Shaping a nanobody against the S1 motif of ribosomal protein bS1

Exposed aromatic and aliphatic side chains, bordered by charges and open backbone, pose a double problem: a binder must cover the greasy surface while satisfying the polar groups it takes out of water. Here that surface belongs to an S1 motif domain of small ribosomal subunit protein bS1 from Staphylococcus aureus. All structures and binding outcomes below are predictions, with no measurements behind them.

Target: GDKVTGEVQQVEDKQVVVHINGGKFNGIIPISQLSTHHIDSPSEVVKEGDEVEAYVTKVEFDEENETGAYILSRR

Starting nanobody: QLQLVESGGGLVQAGGSMRLSCAASGSVEDLLMGWHRQAPGKQRELVAAIIDDYTSYDDSVKGRFTISRDNTKNTVYLQMNSLKVEDTAVYYCARANGLGAAKVYWGQGTQVTVSS

Computed backbone of the complex, before any changes:
Amino acid sequence: GDKVTGEVQQVEDKQVVVHINGGKFNGIIPISQLSTHHIDSPSEVVKEGDEVEAYVTKVEFDEENETGAYILSRR
Amino acid sequence: QLQLVESGGGLVQAGGSMRLSCAASGSVEDLLMGWHRQAPGKQRELVAAIIDDYTSYDDSVKGRFTISRDNTKNTVYLQMNSLKVEDTAVYYCARANGLGAAKVYWGQGTQVTVSS
Repeated sequence: GDKVTGEVQQVEDKQVVVHINGGKFNGIIPISQLSTHHIDSPSEVVKEGDEVEAYVTKVEFDEENETGAYILSRR
Repeated sequence: QLQLVESGGGLVQAGGSMRLSCAASGSVEDLLMGWHRQAPGKQRELVAAIIDDYTSYDDSVKGRFTISRDNTKNTVYLQMNSLKVEDTAVYYCARANGLGAAKVYWGQGTQVTVSS
């Protein structure tokens, strides 16, 4: 399905990195997809170690870091 | 050592169809597989990707291209329909291994040329 659960690994300026339970690839939640209301930083709504539930919106290659990622949304 | 070998490219008229194949020397199951393309003078761009049950497409090809895989043959396909001249490019198969030993593996590419 489209829904995944995971654990917040890093809280960055414009995104959150999530370790997806059972997954071989991390998820990325962009700041615009973390909350239905405006926030200036992901740290306003999540912290490292939080369990999160989100939906997969797409999958991308990250050539700079030589890996791939699920792109996730909580909205 | 993993190898990715693309095939199926060539010359096709606009409006036509073509299927690309990417044969891997190892499993493609549970991995991120994708097709990228690079037109002359442009940066390489992701066209389509597949992992588990999820597929993702660039907006310029959505509805025209379909990525799929056959895990029993260790092969990934790109079905390209309604081809346009702007689809002309070298198409590359790519694979990402995931966490821990992350590295993107690239094939050598196959040329697709769409004539008007």

Numbering is sequential along each chain, not by an antibody scheme. Every change is in the binder, and the starting nanobody is the first running best.

1. The change p.Tyr54Trp enlarges a CDR2 ring that rests on target Gly1, Asp2 and Val56. This mutant should bind less tightly than the running best. It has no reliable pose, so contacts cannot explain the loss, though the indole may be too bulky.

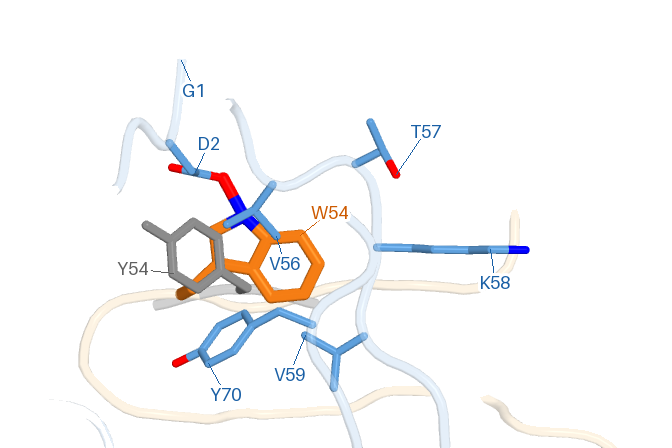
The p.Tyr54Trp site, with the old side chain gray, the new one orange, and target residues including Gly1, Asp2 and Val56 blue. Throughout, dashed lines are the polar contacts of just the one model drawn; a bond that most other predictions lack is treated as absent in the text.

2. Before p.Ile51Leu/p.Tyr54Val/p.Leu99Arg, binder Ile51 touches target Phe25, Val59 and Tyr70, and Tyr54 sits as above. In CDR3, Leu99 lies along target Lys24 to Asn26, pairing backbones with Lys24. Computationally, this mutant binds far more favorably than the running best, and replaces it. Leu51 keeps the same partners, while Val54 covers target Val56, Lys58 and Val59. Arg99 retains the backbone pairing, reaches target His19, and hydrogen-bonds to Asn26 and the Gly23 and Phe25 backbones. Packing and polar bonds may both help, but no change is isolated.

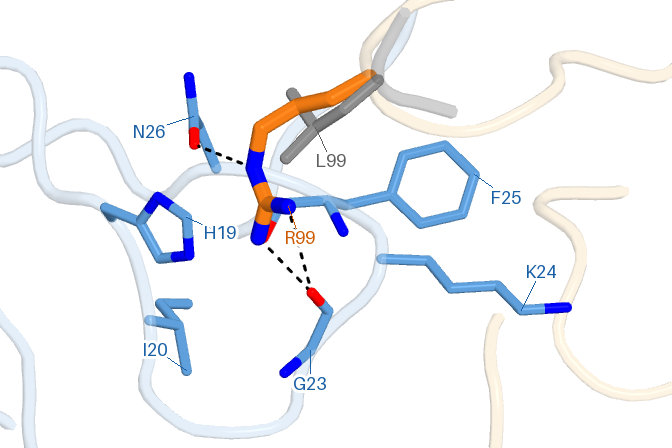
The p.Leu99Arg site beside target His19 and Gly23 to Asn26.

3. The mutant p.Leu32Ile/p.Arg99Lys/p.Val104Ala alters that arginine, CDR1 Leu32 (on target Phe25, Val59, Phe61 and Gly68) and CDR3 Val104 (on target Phe61, Glu66 and Thr67). Here the prediction is much worse binding than the running best. No dependable complex emerges. Reshaping two side chains around target Phe61 may loosen the packing.

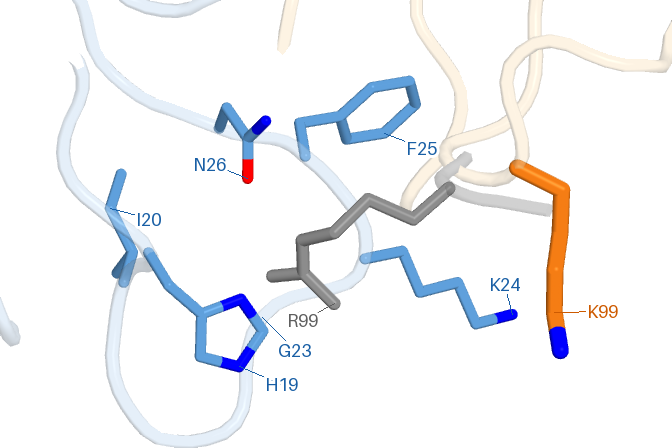
The p.Arg99Lys site beside target His19, Lys24 and Asn26.

4. In p.Gly34Leu/p.Asp52Tyr/p.Val54Tyr, the outgoing CDR1 glycine grazes target Phe61, the CDR2 aspartate hydrogen-bonds to Tyr70, and the valine covers Val56, Lys58 and Val59. With these changes, the binder is expected to hold the target less firmly. Leu34 meets target Phe61 and Tyr54 bonds to target Asp2, but the Tyr70 bond disappears, and binder Leu46 and Ala94 leave Phe61. The new contacts may not repay those displaced.

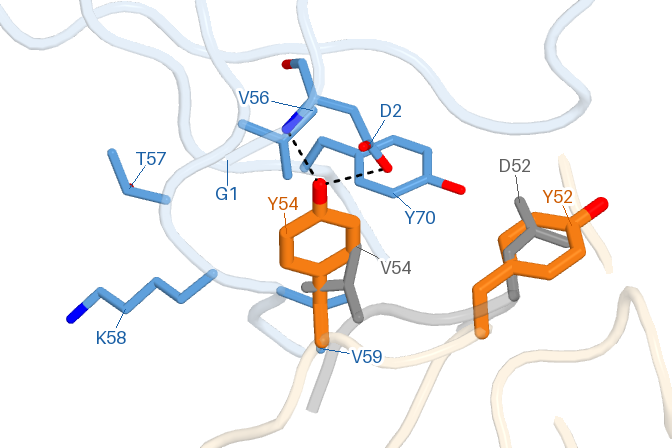
The p.Asp52Tyr/p.Val54Tyr sites with target Asp2, Val56 and Tyr70.

5. The mutant p.Arg99Gly/p.Ala101Gly/p.Val104Thr removes the arginine bonded to the target loop, trims an alanine with no steady partner, and makes the valine on target Phe61 polar. Predicted effect: weaker binding. Gly99 only skims the target, Thr104 bonds to target Glu66 through its backbone but leaves Phe61, and binder Lys103 loses its backbone pairing with Glu66. Lost packing and a floppier CDR3 are plausible causes.

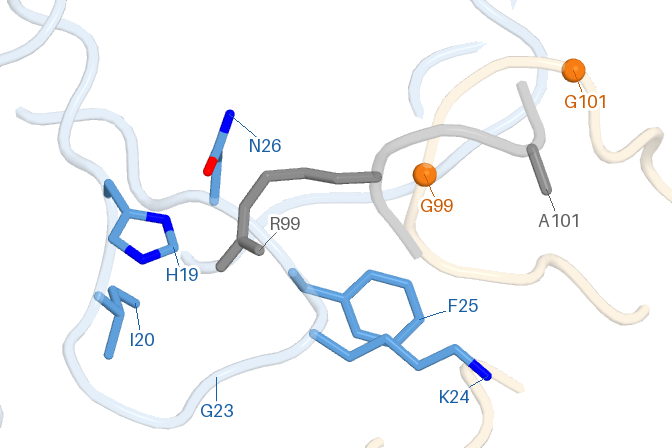
The p.Arg99Gly/p.Ala101Gly sites with target Gly23 to Asn26.

6. The change p.Gly34Ile puts a branched side chain where glycine just brushes target Phe61. This mutant should bind far less tightly than the running best. Its placement is uncertain, but together with mutant 4 it suggests that glycine leaves room for the target's ring.

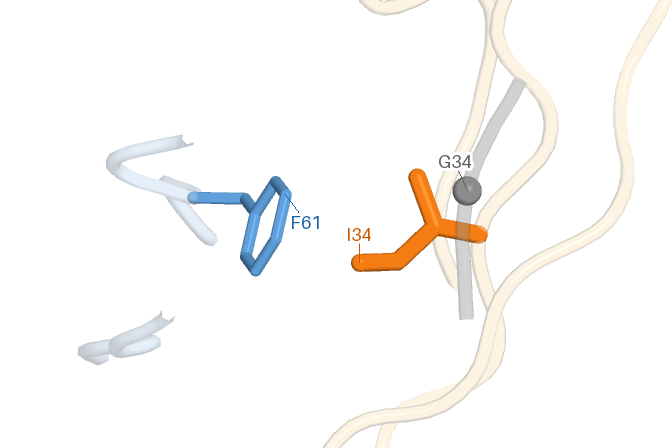
The p.Gly34Ile site beside target Phe61.

7. In p.Ile50Thr/p.Ala96Ile/p.Val104His, the original CDR2 isoleucine grazes target Val59, while the CDR3 alanine and valine both contact Phe61 and Thr67. Computationally, the mutant compares very unfavorably with the running best. It finds no convincing pose. Crowding around target Phe61 is possible, though the changes cannot be separated.

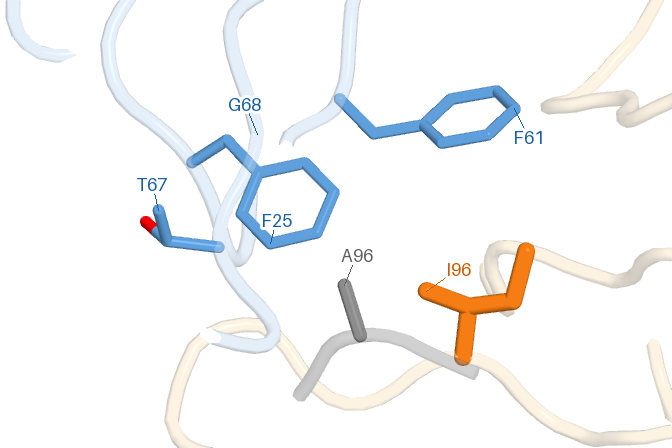
The p.Ala96Ile site with target Phe25, Phe61 and Thr67.

8. The change p.Ser56Gln lengthens a CDR2 residue that hydrogen-bonds to the backbone of target Val59. The forecast for this one is much worse binding. Gln56 leans on target Lys58 without making that bond, and the salt bridge from binder Arg44 to target Glu63 also goes. Glutamine probably overshoots a backbone group that serine's short hydroxyl reaches neatly.

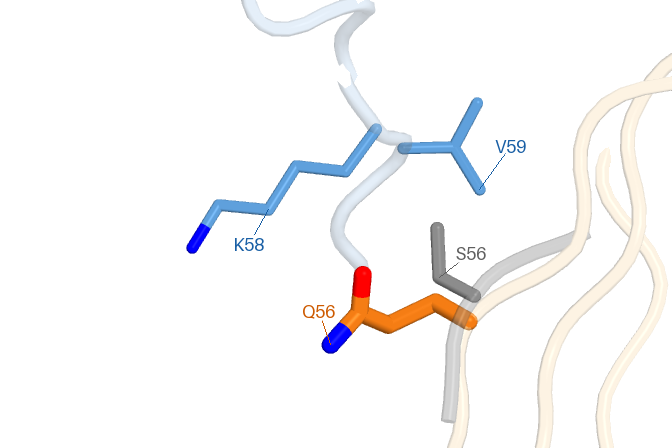
The p.Ser56Gln site with target Lys58 and Val59.

9. The change p.Ala96Phe adds a ring to the methyl group lying against target Phe61 and Thr67. With it, the binder is predicted to hold the target far less firmly. No trustworthy pose results. As isoleucine here also accompanies a large loss, space is probably tight.

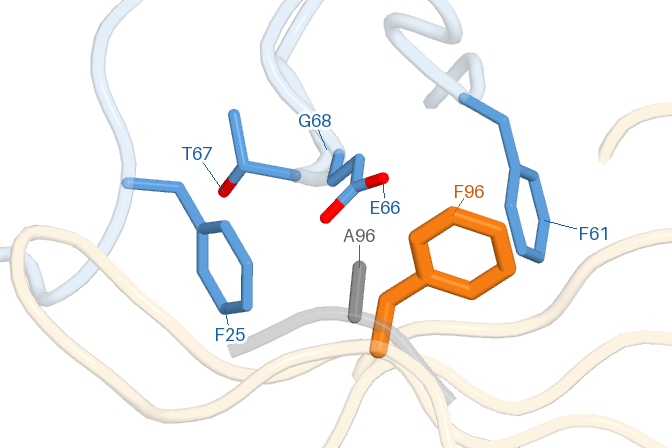
The p.Ala96Phe site among target Phe25, Phe61 and Thr67.

10. The change p.Val104Lys brings a charge to a position touching target Phe61, Glu66 and Thr67. Computed effect: greatly weakened binding. Lys104 still meets Phe61 and forms a salt bridge with target Glu63, but binder Arg44 and Trp106 lose that glutamate, and binder Lys103 loses its backbone bond to Glu66. The new ion pair seems to disrupt more than it supplies.

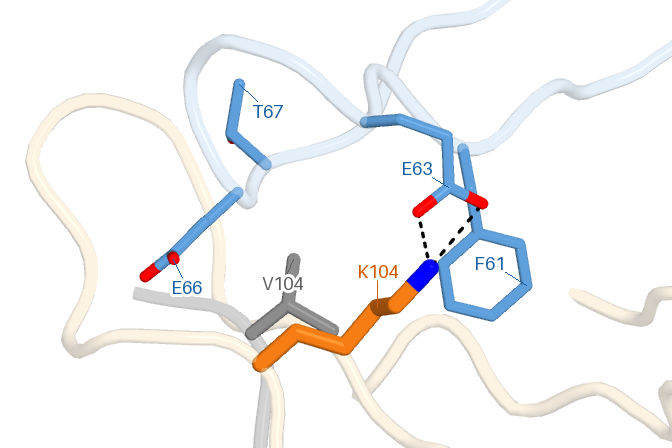
The p.Val104Lys site with target Phe61, Glu63 and Glu66.

11. The change p.Leu31Tyr replaces a CDR1 residue in marginal contact with target Phe25. This mutant should bind more tightly than the running best, and is carried forward. Tyr31 only brushes target Lys24 and Phe25, while binder Val104 gains a backbone hydrogen bond to target Glu66. Direct contacts explain little, so the benefit may come through loop positioning.

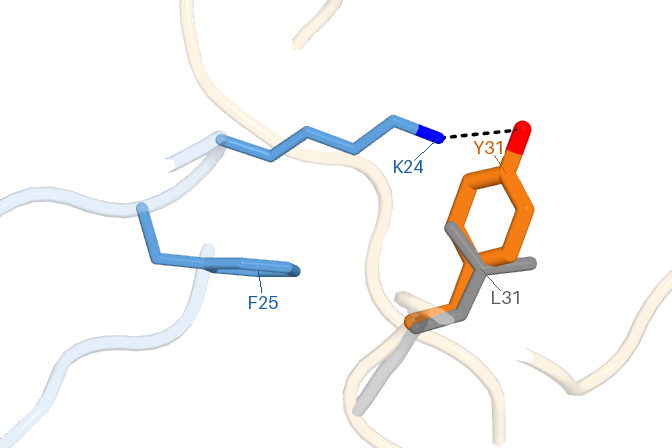
The p.Leu31Tyr site near target Lys24 and Phe25.

12. The change p.Arg99Glu reverses the charge of a residue now bonded to target His19, Asn26 and the nearby loop backbone. Computationally, the mutant binds comparably to the running best, which keeps arginine. Glu99 preserves the backbone pairing with target Lys24, lies along Lys24 to Asn26, and bonds to Thr67. Backbone pairing and a side chain able to reach the loop may matter more than charge.

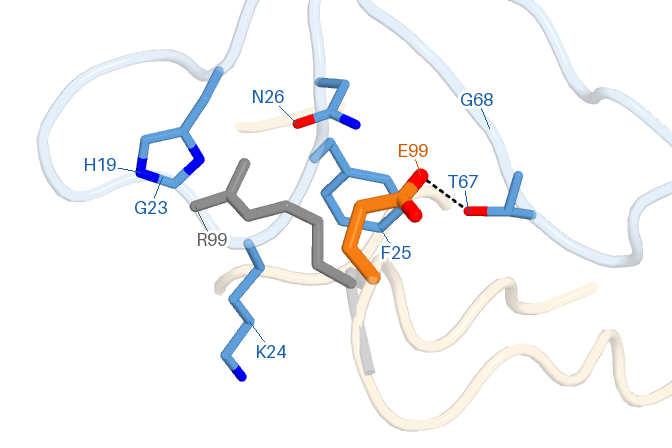
The p.Arg99Glu site with target Lys24, Asn26 and Thr67.

13. The change p.Leu32Val shortens the side chain nestled among target Phe25, Val59, Phe61 and Gly68. Here the prediction is much worse binding. Val32 keeps those neighbors, though binder Val104 loses its bond to target Glu66 and binder Arg99 its packing against Asn26. A shorter, beta-branched residue probably fills the same hollow less well.

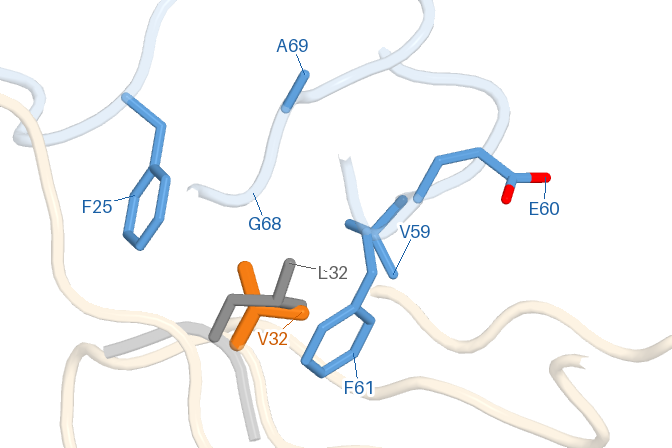
The p.Leu32Val site among target Phe25, Val59, Phe61 and Gly68.

14. The change p.Leu51Tyr sets a phenol where leucine contacts target Phe25, Val59 and Tyr70. With it, the modelled binder holds the target far less firmly. Those partners remain, but binder Asp52 loses its bond to Tyr70 and binder Leu32 leaves target Gly68. Despite gains elsewhere, the ring seems to push its neighbors out of place.

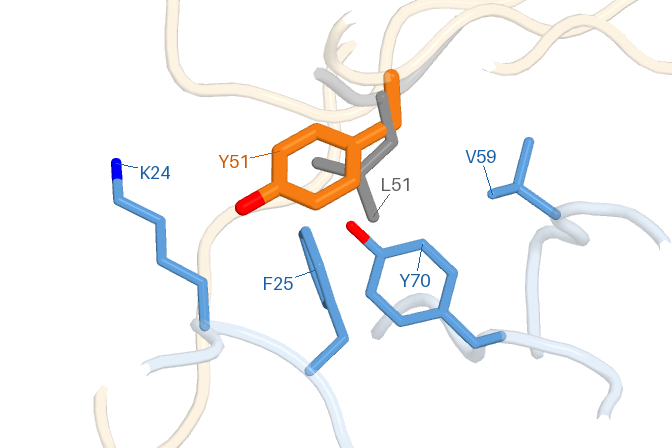
The p.Leu51Tyr site with target Phe25, Val59 and Tyr70.

15. The mutant p.Leu32Arg/p.Val54Arg/p.Asn97Thr replaces two aliphatic residues on target Val59, plus a CDR3 asparagine skimming Phe25, Thr67 and Gly68. Predicted effect: far weaker binding. The complex is not reliably placed. Burying charge at binder position 32 is a likely, though unisolated, cost.

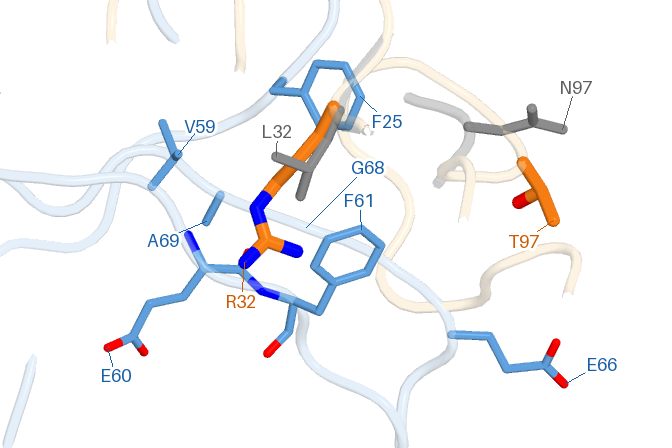
The p.Leu32Arg/p.Asn97Thr sites, overlaid on the running best's pose, with target Phe25, Val59 and Phe61.

16. The change p.Ile50Arg puts a charge where isoleucine lightly touches target Val59. This mutant should bind about as well as the running best, which stays unchanged. Arg50 likewise only grazes Val59, and binder Val54 gains contact with target Tyr70. The side chain at 50 probably contributes little to the interface.

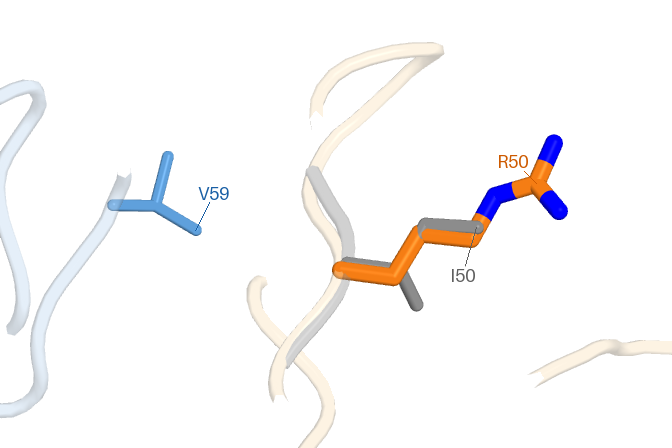
The p.Ile50Arg site near target Val59.

17. The mutant p.Leu32Ala/p.Leu51Trp/p.Asn97Asp alters both leucines on target Phe25 and Val59, along with the lightly engaged asparagine. Computationally, it binds much less favorably than the running best. No credible pose is available, but the result echoes mutants 13 and 14, which shrink binder position 32 and enlarge 51 separately.

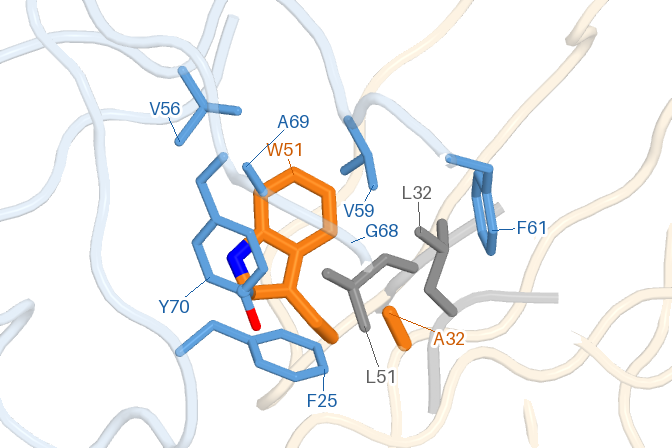
The p.Leu32Ala/p.Leu51Trp sites with target Phe25, Val59, Phe61 and Tyr70.

The overall best is mutant 11, carrying p.Leu31Tyr/p.Ile51Leu/p.Tyr54Val/p.Leu99Arg. It is predicted to bind far better than the start, with moderate confidence in its modelled interface.

Final nanobody: QLQLVESGGGLVQAGGSMRLSCAASGSVEDYLMGWHRQAPGKQRELVAAILDDVTSYDDSVKGRFTISRDNTKNTVYLQMNSLKVEDTAVYYCARANGRGAAKVYWGQGTQVTVSS

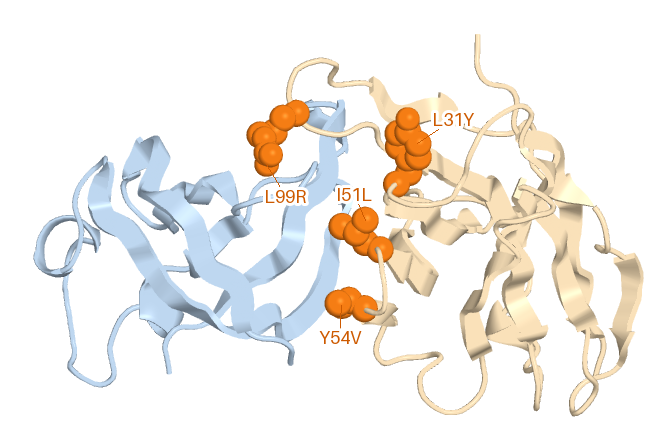
The final complex, with the target pale blue, the binder pale orange, and side chains differing from the start as orange spheres.

The predictions favor a closely fitted, largely aliphatic cover for target Phe25, Val59 and Phe61. On the binder, that means leucines at 32 and 51, valine at 104, and the small Gly34 and Ala96 leaving room for the target's Phe61. Tyrosine is favored at binder position 31, while valine at 54 has support only in combination.

Around this core, the favored models keep short polar links: binder Ser56 to the target Val59 backbone, Asp52 to target Tyr70, and the CDR3 backbone to target Lys24 and Glu66. Binder Arg44 adds a salt bridge to target Glu63. Binder position 99 accepts arginine or glutamate, and 50 tolerates arginine. The predictions argue against bulk at 34 or 96, aromatic rings at 51, a shorter residue at 32, a longer one at 56, and new charges that displace existing bonds.